The target is a Ref family recombination enhancement nuclease from Gammaproteobacteria.

Target sequence: MSRKQKTKTEKQHLADVAELGCIACRMDGFIEFGECQATPHHITTGKGMGEMRSDFETIPLCYEHHQGKTISVHGTPEKFRMTFGKETDLLELTKQDLKELRAQKIGG

Starting nanobody (VHH), numbered sequentially along the chain: EVQLVESGGGLVQPGGSLRLSCAASGRTSGIIFMGWYRQAPGKGRELVAGIGTILGSTGYADSVKGRFTISRDNAKNTLYLQMNSLRPEDTAVYYCAFEKPIFDYTDEEPYVYWGQGTLVTVSS

Here is the predicted structure of the unmutated complex.
């Protein structure tokens, strides 16, 4: 059985998450100086063994905060948590940011 | 630029205590993580304890939880590591590190500022 293709809604959600810019860079205050390219990171906190990852449970991270060796969710997960907080808290912030982003698109 | 100087290392018997200090000079604005690392002979450098500056959260390696306490004095720009109930396996060179974020909009290198280290030897 082939893998299910992503829906238009799922693809749009991932694009919106990426458009927000890296949430770690934004908490650090650097996003105000330019674009910080981000990709959606599927959170793993609170997932049981074998649970499917949801495209709607993603946070935006740049490469360095996603997979880098200094402070990143994959490379140094304890330092990431100490610095930026839990994935579930960052997801809630991302959801609020998405509401703002989508409101701007409708108004504009 | 940040300059870090560790002190407080030495020879101590098992069960003893030491307090490490890391005095920072220079401009420390923009530091988002501060930590103590250690490196025993023939091993890689490992994080022992850390503080994130945005949230103030602390964390410890499992091998030192309940025995080591990290703290900071912002007025003195000093990071501390209180080490209690020391064991021979705690023997290592201890380094403090102050870590700056990577800026996408600058040509500057990513920054971890290291001290030169202080030796802790736990032996009978």
């Amino acid at each position: 059985m082939s893998r299910k293709q992503k829906t238009k809604t799922e693809k749009q959600h991932l694009a919106d998450v990426a458009e927000l810019g890296c949430i770690a860079c934004r908490m650090d205050g650097f996003i105000e100086f330019g674009e910080c390219q981000a990709t959606p990171h599927h959170i793993t906190t609170g997932k049981g063994m074998g649970e499917m990852r949801s495209d709607f449970e993603t946070i935006p991270l740049c490469y360095e905060h996603h997979q880098g060796k200094t402070i990143s969710v994959h490379g140094t997960p304890e330092k990431f948590r100490m610095t930026f907080g839990k994935e579930t808290d960052l997801l809630e912030l991302t959801k609020q940011d998405l509401k703002e982003l989508r409101a701007q698109k409708i108004g504009g | 630029e940040v300059q870090l100087v560790e002190s407080g290392g030495g020879l101590v018997q098992p069960g003893g205590s030491l307090r490490l200090s890391c005095a920072a000079s220079g401009r420390t604005s923009g530091i988002i993580f501060m930590g103590w690392y250690r490196q025993a002979p023939g091993k890689g450098r490992e994080l022992v304890a850390g503080i994130g500056t945005i949230l103030g959260s602390t964390g410890y390696a499992d091998s030192v939880k309940g025995r080591f306490t990290i703290s900071r004095d912002n007025a003195k720009n000093t990071l501390y590591l209180q080490m209690n109930s020391l064991r021979p396996e705690d023997t290592a060179v201890y380094y403090c590190a102050f870590e700056k974020p990577i800026f996408d909009y600058t040509d500057e290198e990513p920054y971890v500022y290291w001290g030169q280290g202080t030796l802790v030897t736990v032996s009978s």

All structures here are generated by a model, and all effects on binding are predicted from them, not measured.

## Trial 1: positions 54, 59 and 101

The predicted affinity of the I54->V, G59->P, P101->I variant comes out far behind that of the starting design, which remains the incumbent. In the incumbent, I54 of CDR2 rests against target M27, D28 and F84, G59 grazes target M82, and P101 of CDR3 lies against target D28 and F30. The variant cannot be placed reliably on the target, and no one mutation can be singled out.

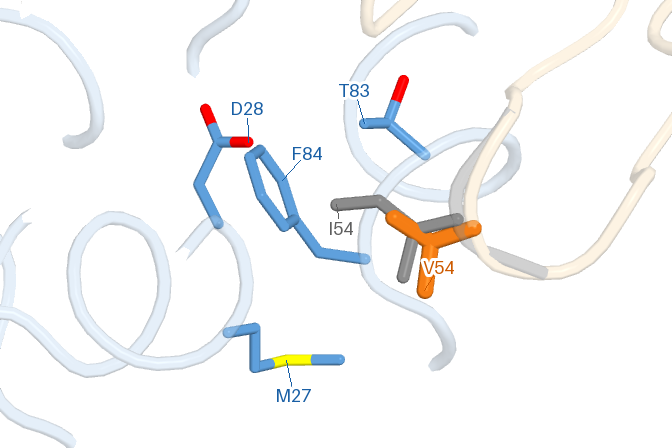
I54->V near target M27, D28 and F84, overlaid on the earlier design's pose, with the old side chain gray, the new one orange and target residues blue. The close-ups each come from a single predicted structure, whose polar contacts are dashed; the discussion ignores those that don't recur across predictions.

## Trial 2: positions 55 and 104

Under L55->W and D104->N, predicted affinity goes up, and both mutations enter the incumbent. In CDR2, L55 meets only target F84, whereas tryptophan spreads across M27, F84, G85 and L93 and hydrogen-bonds to the F84 backbone. Neither version of CDR3 residue 104 holds a steady contact. Elsewhere, binder Y111 gains target T70 and binder I32 loses target I71. A broad ring on a hydrophobic patch is the likelier source of the gain, though it is not tested alone.

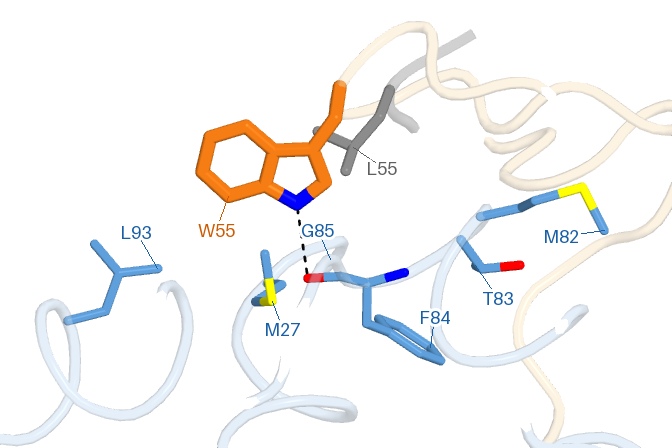
L55->W with target M27, F84, G85 and L93.

## Trial 3: position 54

For the binder carrying I54->L, modelled association is disfavored relative to the incumbent. Isoleucine and leucine both lie against target M27, so the contacts do not explain the drop. The two differ in where they branch, which may matter in this setting.

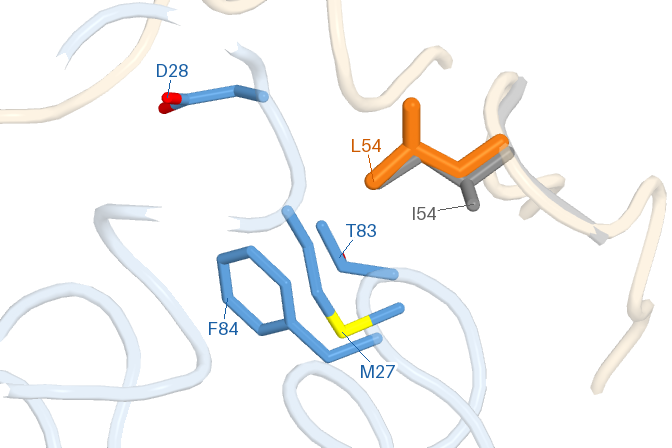
I54->L with target M27, D28, T83 and F84.

## Trial 4: position 102

Put simply, I102->K is predicted to make this binder stick about as tightly as before, and the incumbent stays. In CDR3, I102 touches target E64, T70 and I71. Lysine keeps only E64 and forms no salt bridge with it, despite the opposite charges. Binder W55 also loses target G85, and binder Y111 loses target T70, apparently at little net cost.

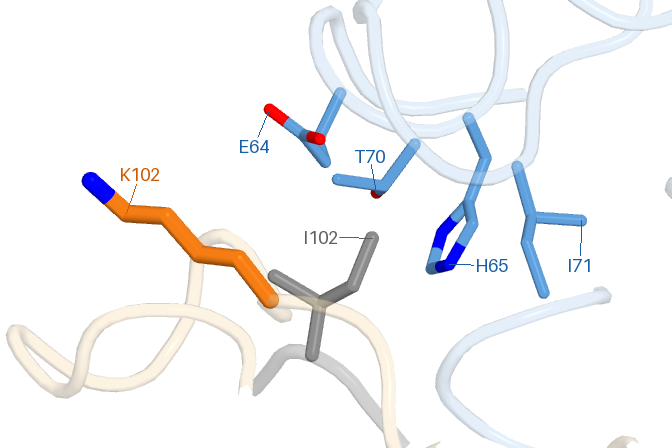
I102->K with target E64, H65, T70 and I71.

## Trial 5: positions 33, 57 and 111

What F33->L, S57->R and Y111->G do to predicted binding is reduce it. In CDR1, F33 covers target K79 and M82, while leucine reaches only K79. In CDR2, arginine trades the serine's contact with M82 for a salt bridge to target D89. Glycine in CDR3 gives up the tyrosine's contact with target T70.

Binder L47 picks up M82, but binder T58 loses its backbone hydrogen bond to target R81, and W55 loses G85. The new salt bridge seems not to repay these combined losses.

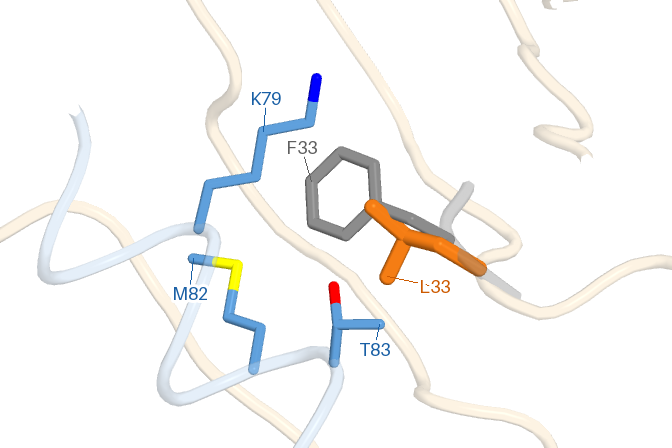
F33->L with target K79, M82 and T83.

## Trial 6: position 50

The computed affinity of the G50->D variant comes out far behind the incumbent's. G50, in CDR2, just brushes target M82, and with aspartate there the model finds no convincing complex. A faint contact from glycine can mean there is little room, so aspartate may crowd the methionine or bury a charge beside it.

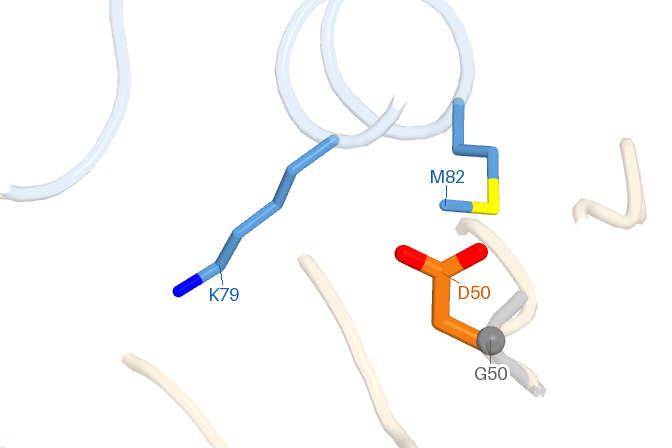
G50->D near target K79 and M82, overlaid on the earlier design's pose.

## Trial 7: position 50

Under G50->K, predicted affinity goes down sharply. Replacing the glycine beside target M82 again leaves no dependable binding pose. Since both signs of charge fare alike, the likely problem is bulk, or burial of any charge.

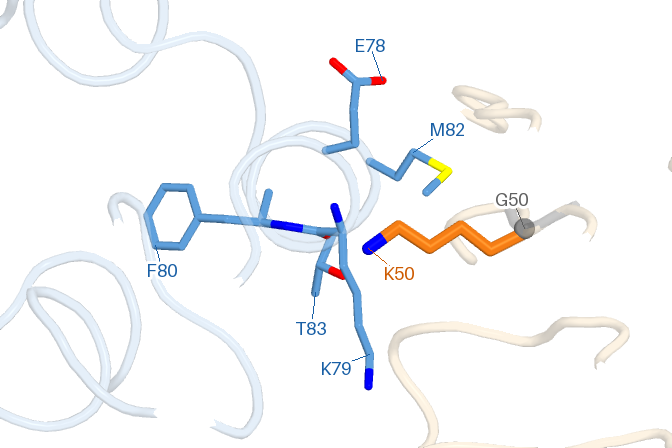
G50->K near target E78, K79, M82 and T83, overlaid on the earlier design's pose.

## Trial 8: position 57

For the binder carrying S57->L, predicted association is favored over the incumbent, and the mutation is carried forward. Both residues touch target M82, but leucine offers more nonpolar surface, which plausibly suits methionine better than a small hydroxyl or a charged arginine does. In CDR3, P101 gains target F30 and F103 gains target E64, while W55 in CDR2 slips off G85.

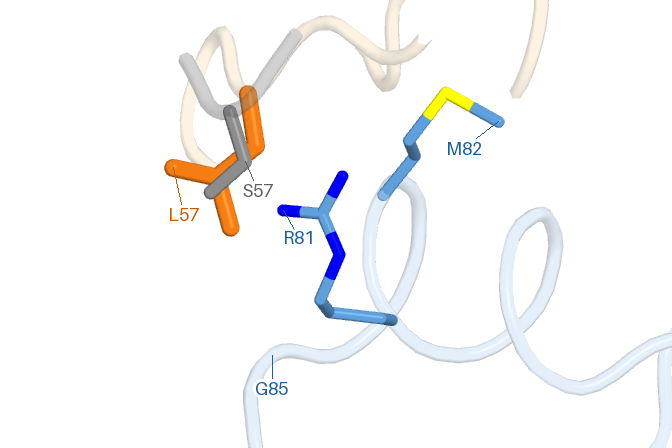
S57->L with target R81, M82 and G85.

## Trial 9: position 102

Put simply, I102->L should leave the binder sticking about as before, according to the model, and it is not kept. Isoleucine here contacts target E64, H65 and T70, whereas leucine shifts to T70 and I71. Together with the lysine result, this suggests that position 102 depends on no particular partner.

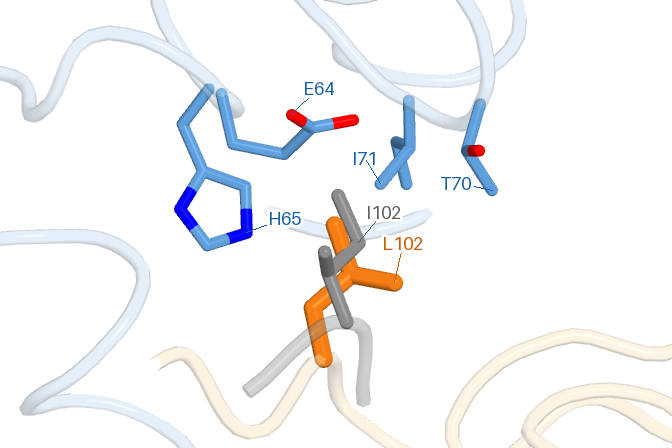
I102->L with target E64, H65, T70 and I71.

## Trial 10: positions 32, 33 and 102

What I32->P, F33->L and I102->Q do to predicted binding is essentially nothing, so the incumbent stands. In CDR1, proline keeps the isoleucine's contact with target T83, and L33 retains target K79 and M82 while adding I71. Glutamine exchanges side-chain packing for a backbone hydrogen bond to target T70. Binder P101 loses target D28, and binder F103 loses target C62. Leucine can evidently cover the F33 site in this combination, though gains and losses may be cancelling.

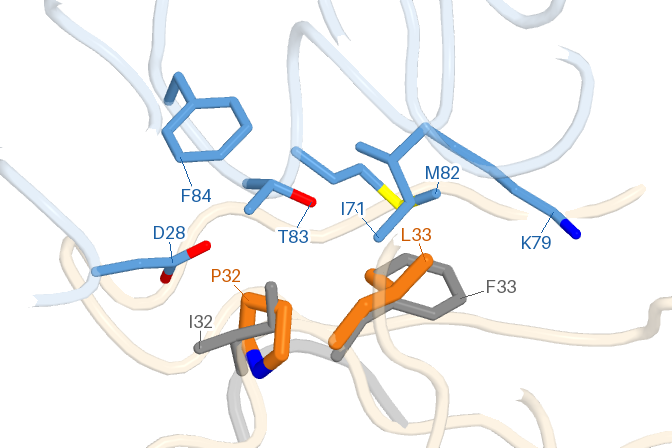
F33->L and I32->P with target I71, K79, M82 and T83.

## Trial 11: positions 32 and 99

The predicted affinity of the I32->P, E99->M variant comes out far behind the incumbent's, and its placement on the target is unreliable. In the incumbent, I32 touches target T83, and E99 of CDR3 forms a salt bridge with target K79. Proline at 32 is tolerated in trial 10, so suspicion falls on methionine, which leaves the lysine without its acidic partner.

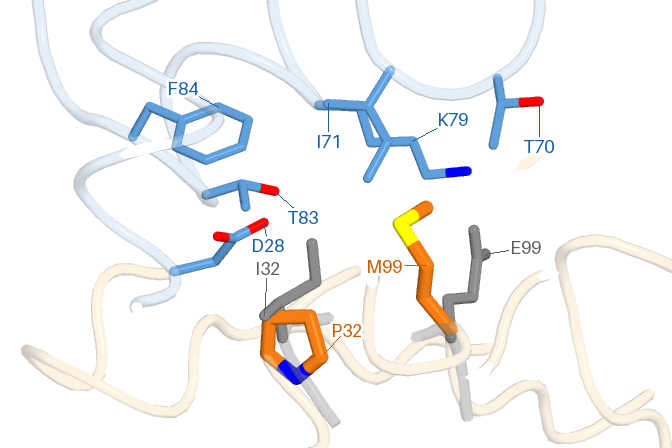
I32->P and E99->M near target K79 and T83, overlaid on the earlier design's pose.

## Trial 12: positions 58 and 101

Under T58->A and P101->A, computed affinity goes down. The hydrogen bond from CDR2 residue 58 to target R81 survives, since it uses the binder's backbone. P101 lies against target D28 and F30, but alanine only skims D28, while binder F103 gains target C36. Shedding that packing with no polar bond in return may be the cost, although T58->A could contribute.

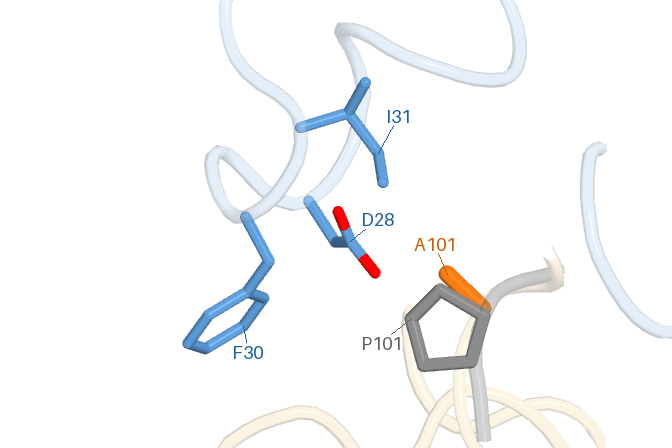
P101->A with target D28, F30 and I31.

## Trial 13: position 54

For the binder carrying I54->V, predicted association is disfavored relative to the incumbent. Isoleucine sits against target M27 and F84, while the shorter valine makes only glancing contact with M27 and T83. Binder W55 gains target G85 and L57 gains R81, but F103 loses E64. Valine probably underfills this hydrophobic site.

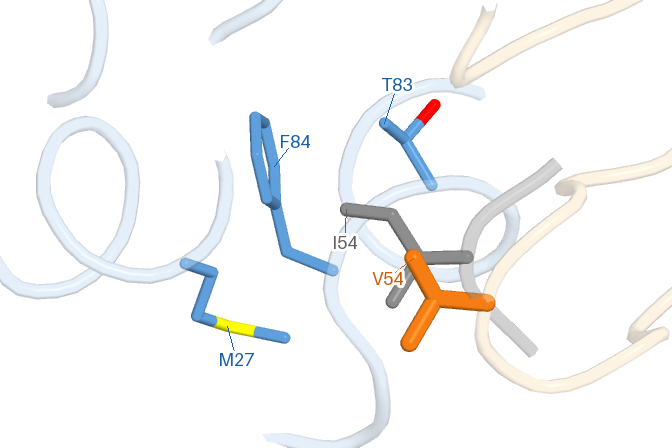
I54->V with target M27, T83 and F84.

## Trial 14: positions 99 and 104

Put simply, E99->D with N104->E is expected to make the binder stick much as before, and neither is adopted here. Aspartate preserves the salt bridge to target K79, suggesting that charge matters more than length. N104 touches target F30 in the incumbent, while glutamate finds no stable partner. Binder F103 moves from target C62 and E64 to I31.

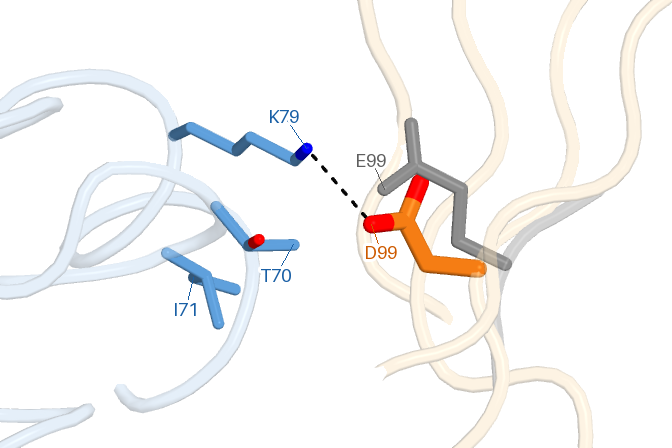
E99->D with target T70, I71 and K79.

## Trial 15: positions 59 and 102

What G59->K and I102->W do to predicted binding is reduce it greatly, leaving no credible pose. G59 in CDR2 sits lightly against target E78, R81 and M82, and I102 against target E64, H65 and T70. Either enlargement could clash, but position 102 has accepted several substitutions, which makes the glycine the stronger suspect.

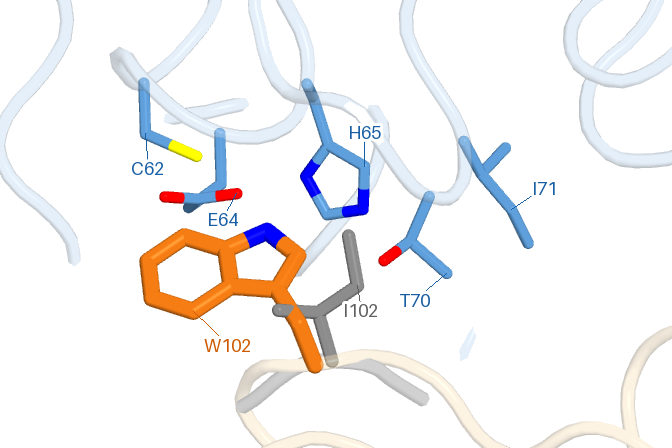
I102->W near target E64, H65, T70 and I71, overlaid on the earlier design's pose.

## Trial 16: positions 54, 99 and 101

The predicted affinity of the I54->L, E99->D, P101->S variant comes out ahead, and all three mutations join the incumbent. L54 keeps target M27 and F84 and adds D28. D99 holds the K79 salt bridge and also touches target I71. Serine replaces the proline's packing against target D28 and F30 with a hydrogen bond to D28, a natural pairing of hydroxyl and carboxylate.

Binder I32 and F103 also close on D28, and F103 reaches target G29. In exchange, the hydrogen bonds from framework Y37 to K79 and from W55 to F84 disappear, as does the contact of I102 with T70. On earlier incumbents, I54->L alone is unfavorable and E99->D is part of a neutral pair. The serine is therefore an appealing explanation, but the gain may need the combination.

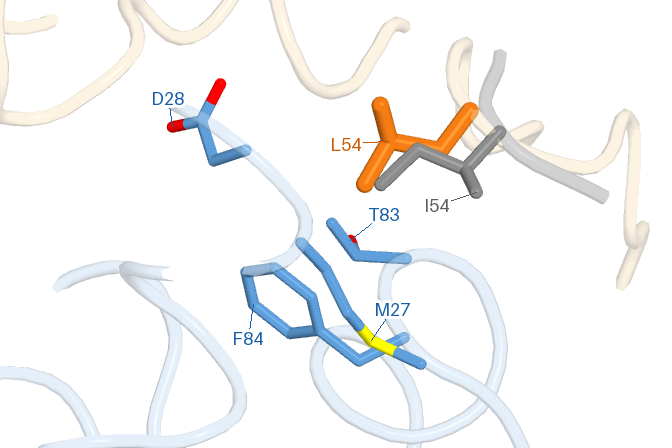
I54->L with target M27, D28, T83 and F84.

## Trial 17: positions 33 and 59

Under F33->Q and G59->F, modelled affinity goes down steeply, and no trustworthy complex emerges. F33 lies across target I71, K79 and M82, a largely nonpolar surface that glutamine would probably cover poorly. Phenylalanine at 59 adds a large ring where glycine just reaches target R81 and M82. Either change could be responsible.

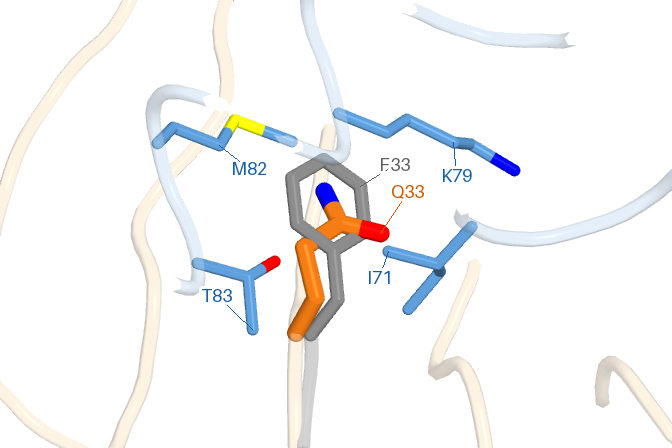
F33->Q near target I71, K79 and M82, overlaid on the earlier design's pose.

## Trial 18: positions 59 and 102

For the binder carrying G59->N and I102->L, predicted association is strongly disfavored relative to the incumbent, again without a reliable pose. I102 now rests against target H65, and G59 remains close to target R81 and M82. Because I102->L alone is neutral on an earlier incumbent, asparagine is the likelier cause. Position 59 may need glycine's small size or its backbone freedom.

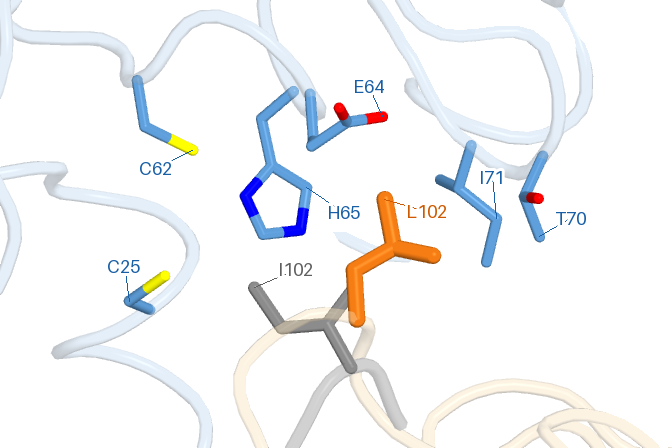
I102->L near target H65, T70 and I71, overlaid on the earlier design's pose.

## The resulting design and what the target favors

The best design overall is the variant from trial 16, which carries I54->L, L55->W, S57->L, E99->D, P101->S and D104->N. Its predicted binding is far better than the starting design's, although the modelled interface is only moderately certain.

Final sequence: EVQLVESGGGLVQPGGSLRLSCAASGRTSGIIFMGWYRQAPGKGRELVAGIGTLWGLTGYADSVKGRFTISRDNAKNTLYLQMNSLRPEDTAVYYCAFDKSIFNYTDEEPYVYWGQGTLVTVSS

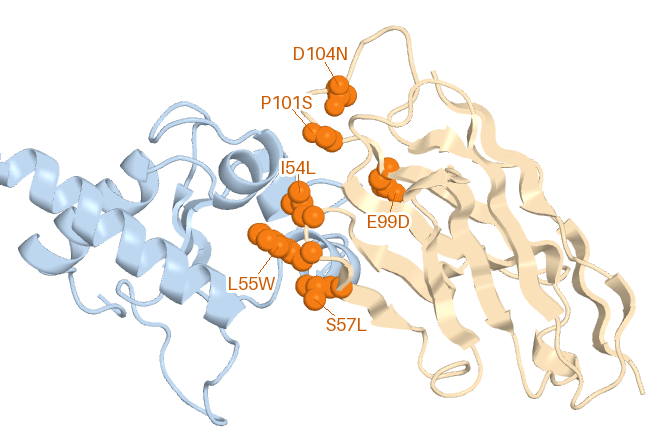
The whole final complex, with the target pale blue, the binder pale orange and the side chains that differ from the start as orange spheres.

The predictions favor hydrophobic cover from CDR2 over the target's helical M27, M82 and F84. That means tryptophan at binder position 55, leucine at 57 (the one gain traced to a single mutation), and isoleucine or leucine at 54, depending on the surrounding residues. A nonpolar side chain at 33 extends this cover to target I71 and K79.

On the polar side, they favor an acid at binder position 99 to pair with target K79, and a backbone at 58 placed to hydrogen-bond with target R81. In the best combination, binder S101 bonds to target D28, F103 lies against C25, D28 and G29, and Y105 bonds to T70. Position 102 accepts varied chemistry.

The models argue against shortening residue 54, removing the charge at 99, or replacing the glycines beside target M82. Either charge at binder position 50 brings a large predicted loss, as does every variant altered at 59, though those always carry other mutations too.